Side-chain replacements in a minibinder for a PucR helix-turn-helix protein

Target sequence: MYRYLIIESKQHKQIDDDVVMLFSDLIIPSDLYRDGYQAVLLFEHDPELSFEDVILNVMSDTLTDLRVYVSHHLPSREDRIEHIEITKMYLKQIPFEKYYYLDHKMIVKHFMYHITDSMKRHFLGKFYRDALMIETLKVYLDSNLNMVNAAKKLYIHRNTLIQRIDKFYQLTGFDVRLFLDALLVYHLIQ

Starting binder sequence: DEKEEAFRLFLRLFQAALQNIEEEAEEEDDDDDDDDDDGDGEERIERAFAAVIRQAADFLAFFFN

Here is the predicted structure of the unmutated complex.
């Protein structure tokens, strides 16, 4: 399971070394680097504390205003590299002060009224061109998140539907059993 | 407009999530009459409702900010 986080400070100031050290103590990265005003930590194990608690602790200890994006679990190290660069592009379009903690769902929420095709490709990943998965999700959403009704309309067993939804969650970080995630996915698959 | 459409979708999915929990609770009541003390079942249903309400609050905070 491969994750990353991107740290930014107010007004594009360089990230202080003490900020990076405190995140490194709590997250335990496999690698870290600076890219302009951003610091990026690569990691494969989630911390015991929630990411919100980690961020709040570091901001409190350093008296620094931060914004941190935390990725969902990605299937490979190579997927992280491209994902980081595209994510940075979206982060530039979101006002710094709006969030101290961001993930993939918050980016989609921010752009919900203006979902572009490139966003659909990025957030759906391999499923962007997967007609079977897209149809599965559309029927499920049109069935008001009712597993039994959706499975019946799809002519599949309920367990097959659960496996498809689990696969979608594993690879995209959207769990359509949660209605807020389903709301976001509805806009992504149009 | 797009904002109004998104809010109607939110209401539809919020209502659907609540209804699905209610249907699941009714199925448990109808399943059997065994004497197992089922405080866990009632607590599970209460947690499911709480989770849906939390998601709705999160959306509304986003929607109006």
């Amino acid at each position: 399971m491969y994750r990353y986080l991107i740290i930014e400070s107010k007004q594009h100031k360089q990230i202080d070394d003490d900020v990076v050290m405190l995140f490194s103590d709590l997250i335990i990265p496999s690698d870290l680097y600076r890219d302009g005003y951003q610091a990026v930590l690569l990691f494969e194990h989630d911390p015991e504390l929630s990411f919100e608690d980690v961020i709040l602790n570091v901001m409190s200890d350093t008296l620094t205003d931060l914004r941190v994006y935390v990725s969902h679990h990605l299937p490979s190290r190579e997927d992280r590299i491209e994902h980081i660069e595209i994510t940075k592009m979206y982060l530039k379009q979101i006002p710094f002060e709006k969030y101290y903690y961001l993930d993939h769902k918050m980016i989609v929420k921010h752009f919900m009224y203006h979902i572009t095709d490139s966003m659909k490709r990025h957030f759906l990943g391999k499923f962007y061109r997967d007609a079977l998965m897209i149809e599965t999700l559309k029927v499920y959403l049109d069935s008001n998140l009712n597993m039994v009704n959706a499975a019946k309309k799809l002519y599949i067993h309920r367990n097959t539907l659960i496996q498809r939804i689990d696969k979608f969650y594993q690879l995209t970080g959207f769990d359509v059993r949660l209605f807020l995630d389903a709301l976001l996915v509805y806009h992504l698959i149009q | 407009d797009e904002k109004e459409e998104a809010f109607r979708l939110f209401l539809r999915l919020f209502q659907a999530a609540l209804q699905n929990i209610e249907e699941e609770a009714e199925e448990e009541d109808d399943d059997d009459d065994d004497d197992d003390d089922d405080g866990d079942g009632e607590e599970r249903i209460e947690r499911a409702f709480a989770a849906v309400i939390r998601q709705a609050a999160d959306f509304l905070a986003f929607f109006f900010n």

The target is a PucR C-terminal helix-turn-helix domain-containing protein from Mycoplasmatota, or possibly one domain of it. The two helices of the 65-residue binder cover a hydrophobic patch formed by target Leu145, Phe179, Leu180, Ala182, Leu183 and Tyr186. Target Asn144 and Asn146 provide a polar edge, while Lys109, His110 and Tyr113 line another side. All structures and binding outcomes here are computed predictions, not measurements.

The first step pairs A51D with R54E, and the binder is predicted to bind more tightly than the starting design. Neither position, both in its second helix, has a steady target contact before or after, so contacts do not explain the gain. This variant becomes the current lead.

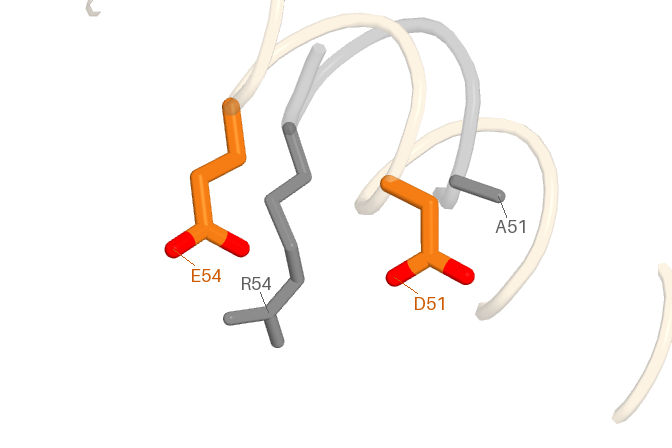
A51D and R54E, with no target residue near enough to draw; close-ups show old side chains in gray, new ones in orange and any target residues in blue. These views use one predicted model apiece and draw its polar contacts as dashes; a bond that most other predictions lack is treated as absent in the text.

Carrying A6I, the binder is expected to attach more firmly. In its first helix, Ala6 touches only target Tyr113, whereas isoleucine also reaches Met112 and His187. The larger hydrophobic side chain probably fills space that alanine leaves open. The replacement is kept.

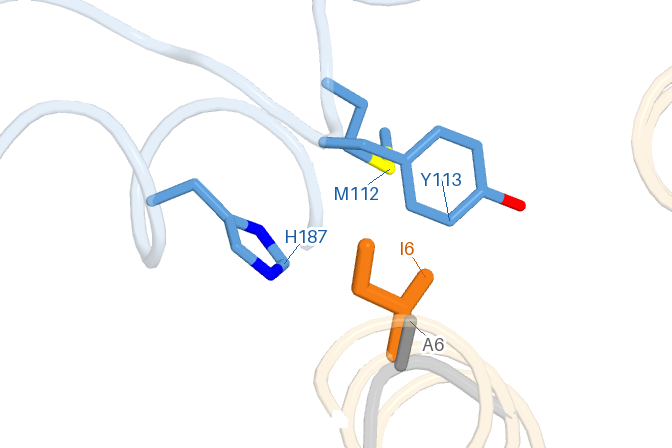
A6I beside target Met112, Tyr113 and His187.

With A16W and E23G, the binder may well bind far less avidly, and the prediction cannot place it reliably. In the current lead, Ala16 rests against target Asn144 and Glu23 grazes Asn146. Tryptophan may crowd this polar edge, or glycine may loosen the first helix.

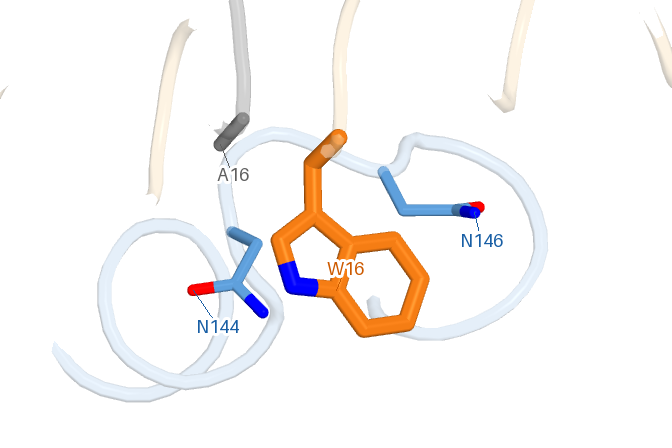
A16W beside target Asn144 and Asn146.

As for V52F, predicted binding is far looser. Val52, in the binder's second helix, lies against target Phe179, and the variant has no dependable bound arrangement. Several binder side chains already surround that target ring, so there is probably no room for the added bulk.

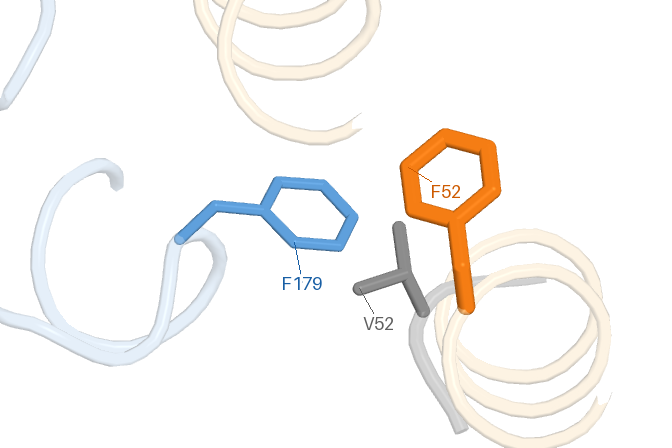
V52F laid onto the earlier design's pose, beside target Phe179.

Carrying F10V, N20L and Q55F, the binder is expected to attach far less firmly, and its placement becomes uncertain. In the current lead, Phe10 and Gln55 both cover target Phe179 and Leu180, while Asn20 hydrogen-bonds to the backbone of Asn144 and Leu145. Valine offers less surface, leucine's side chain cannot hydrogen-bond, and phenylalanine adds rigid bulk; any could be responsible.

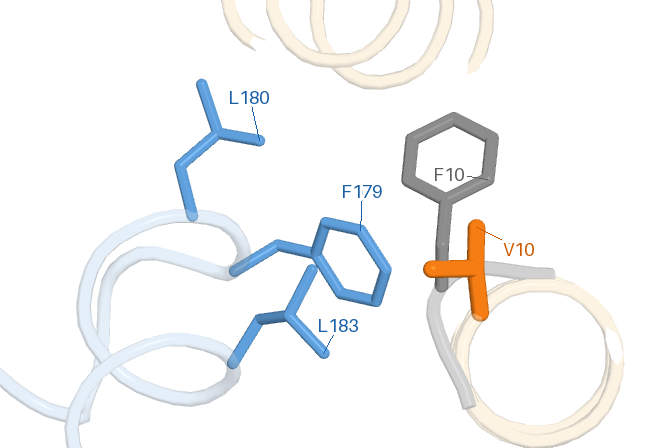
F10V beside target Phe179, Leu180 and Leu183.

With F14A and F59A, the modelled binder binds far less avidly. Its Phe14 ordinarily meets target Phe179, and its Phe59 spans Met112, Leu180 and Leu183. No convincing complex emerges with the alanines, plausibly because both helices lose hydrophobic surface.

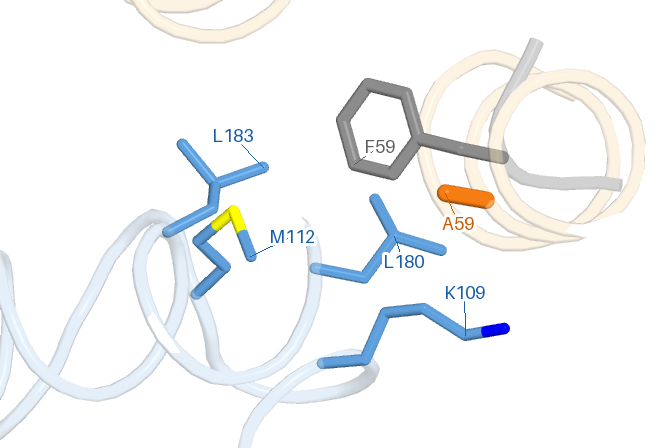
F59A laid onto the earlier design's pose, with target Lys109, Met112, Leu180 and Leu183.

For I6A together with L9P, the prediction is looser binding. Binder position 6 gives up target Met112 and His187, and position 9 keeps Tyr186 but loses Leu183. Proline may also distort the first helix. A new salt bridge from binder Arg12 to target Asp142 apparently fails to compensate.

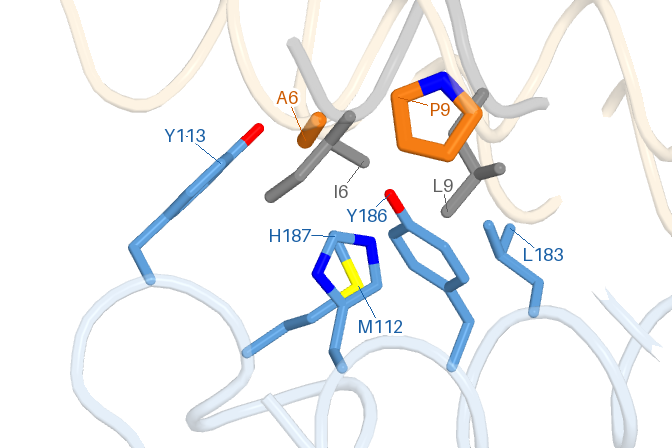
I6A and L9P with target Met112, Tyr113, Leu183, Tyr186 and His187.

Carrying K3N, F59Y and F62G, the binder is computed to attach far less firmly, in no well-defined position. In the current lead, Lys3 touches target Tyr113, and Phe62 leans on Lys109 and His110. Glycine removes that ring, while tyrosine at binder position 59 may push a hydroxyl into nonpolar surroundings. Their effects cannot be separated.

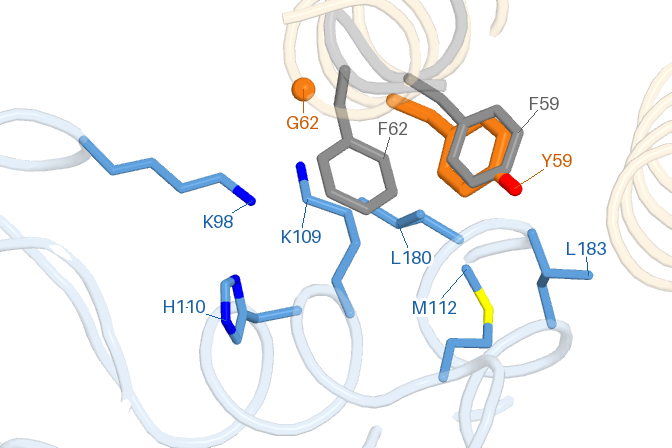
F59Y and F62G with target Lys98, Lys109, His110, Met112, Leu180 and Leu183.

With E2R, I6G and V52Y, the binder is predicted to bind far less avidly and cannot be placed with assurance. Its Glu2 only brushes target Tyr113, so the other changes seem likelier causes. Glycine removes the side chain that reaches target Met112, Tyr113 and His187, and tyrosine repeats the bulk of V52F beside Phe179.

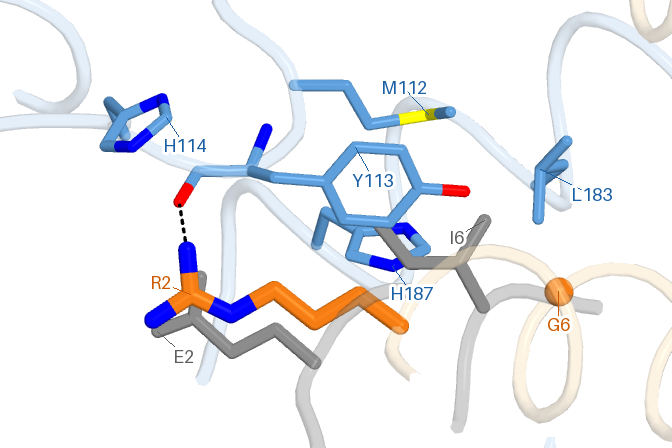
I6G and E2R with target Met112, Tyr113, His114, Leu183 and His187.

As for E2P, L13F and F63L, predicted binding is tighter. In the binder's first helix, Phe13 retains leucine's contacts with target Leu145, Phe179, Ala182 and Leu183 and adds Leu141 and Tyr186. Binder Pro2 settles against target Tyr113, while Leu63 draws back from it. Fuller coverage of the hydrophobic patch is an attractive explanation, although no variant isolates L13F. All three replacements enter the current lead.

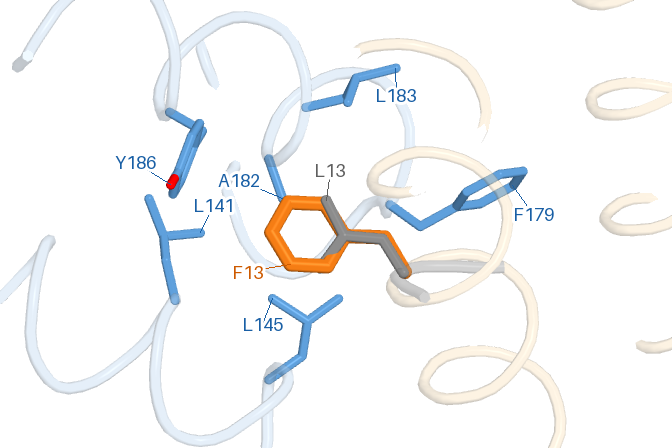
L13F among target Leu141, Leu145, Phe179, Ala182, Leu183 and Tyr186.

Carrying D1S and I53V, the binder is expected to attach with about equal firmness. Neither its first residue nor position 53 in its second helix steadily touches the target, before or after. The current lead stands.

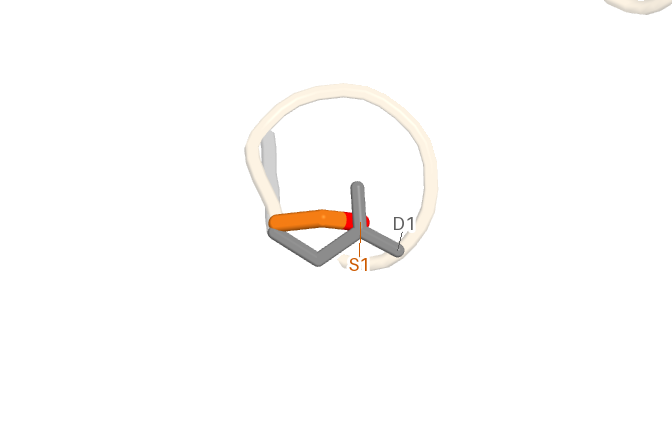
D1S, with no target residue near enough to draw.

With L63I, the binder may well bind less avidly, according to the prediction. Near the end of its second helix, isoleucine makes fuller contact with target Tyr113 than leucine does, yet binder Arg12 loses its hydrogen bond to the backbone of target Leu141. A local gain may be shifting the fit elsewhere.

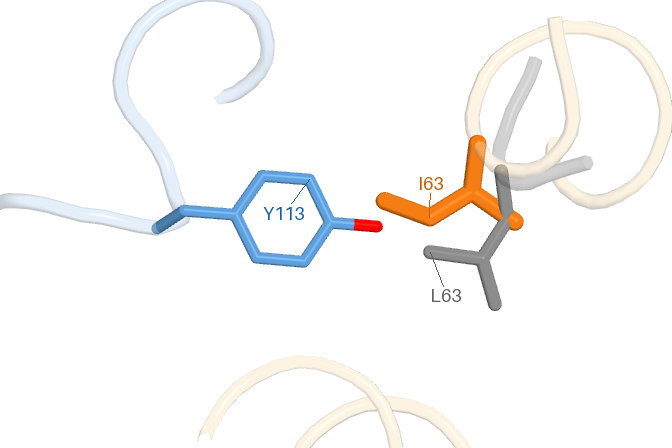
L63I beside target Tyr113.

For R12L with E23I, computed binding is looser. Binder Arg12 hydrogen-bonds to target Asn144 and to the backbone of Leu141 and Asp142, whereas leucine makes no lasting contact. Binder position 23 only skims Asn146 either way. The lost hydrogen bonds are the likelier cause, though binder Leu9 and Phe13 also lose some packing.

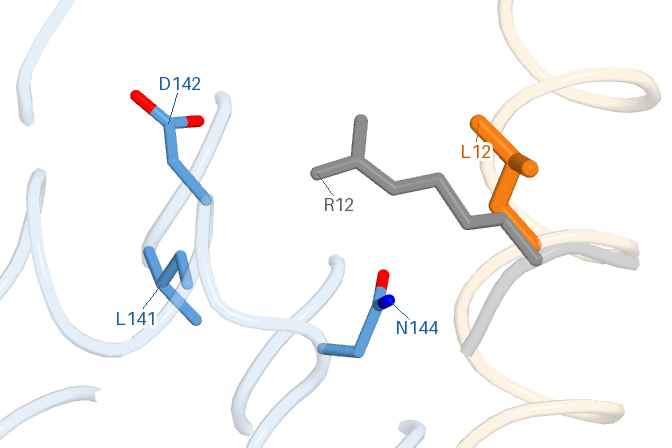
R12L beside target Leu141, Asp142 and Asn144.

Carrying E46L, the binder is predicted to attach about as firmly as before. Neither side chain at this second-helix position engages the target, and the replacement is not kept.

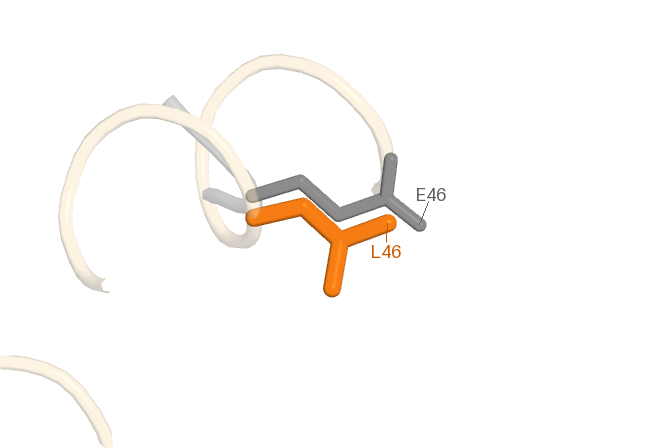
E46L, with no target residue near enough to draw.

With I6M, E23D and F62R, the binder is expected to bind less avidly. Its Met6 adds target Leu183 and His187 to the current lead's contacts at that position, and Asp23 stays marginal at Asn146. However, binder Arg62 brings a positive charge close to target Lys109, and Arg12 loses its bond to the Leu141 backbone. These costs may outweigh the added contact.

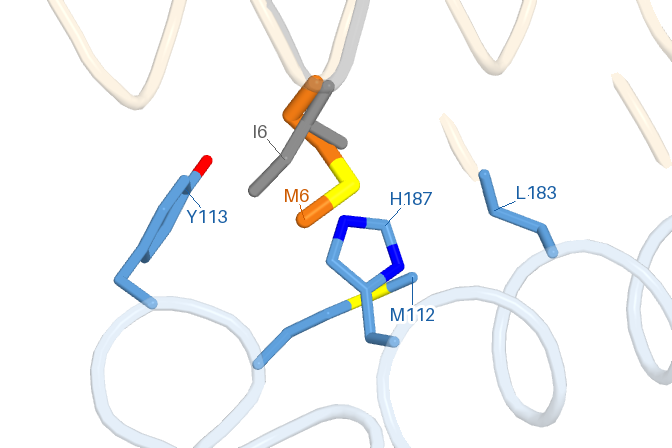
I6M among target Met112, Tyr113, Leu183 and His187.

As for P2E, L9K and A17Q, predicted binding is far looser, with no trustworthy bound arrangement. In the current lead, Pro2 meets target Tyr113, Leu9 lies on Leu183 and Tyr186, and Ala17 sits against Phe179. Burying a charged lysine or a larger, polar glutamine on the hydrophobic patch is probably costly.

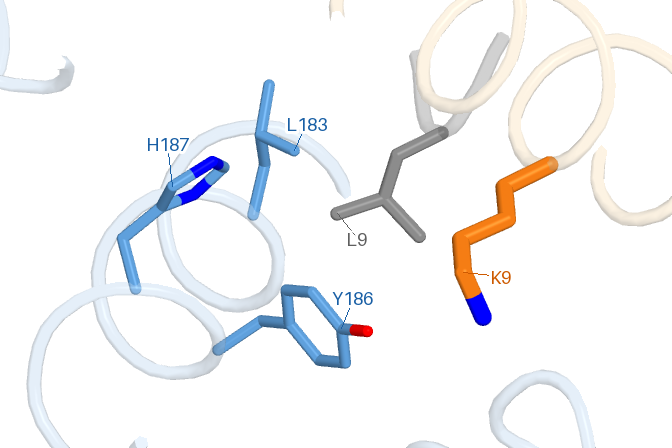
L9K beside target Leu183, Tyr186 and His187.

The best design overall carries E2P, A6I, L13F, A51D, R54E and F63L. It is predicted to bind far more tightly than the starting design, and its interface is modelled with confidence.

Final binder sequence: DPKEEIFRLFLRFFQAALQNIEEEAEEEDDDDDDDDDDGDGEERIERAFADVIEQAADFLAFLFN

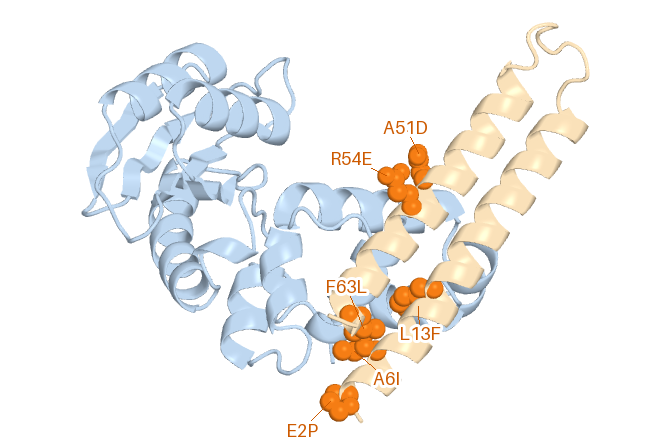
The whole final complex, with the target in pale blue, the binder in pale orange and side chains that differ from the start as orange spheres.

The predictions favor a binder that closely covers the hydrophobic patch around target Phe179 and Leu183. Aromatic binder residues Phe10, Phe13, Phe14 and Phe59 supply much of that cover alongside aliphatic Leu9, while Ile6 extends it to target Met112 and Tyr113. Compact side chains appear to suit binder positions 16, 17 and 52. At the polar edge, the favored design offers hydrogen bonds to the target backbone from Arg12 and Asn20, and it meets target Lys109 with uncharged Phe62.

Single replacements support isoleucine over alanine at binder position 6, valine over phenylalanine at 52, and leucine over isoleucine at 63; the other preferences are inferred from combined changes. On that evidence, the predictions disfavor stripping away the aromatic cover, crowding target Phe179, burying charge, placing a positive side chain at binder position 62, and putting proline or glycine within the contacting helices.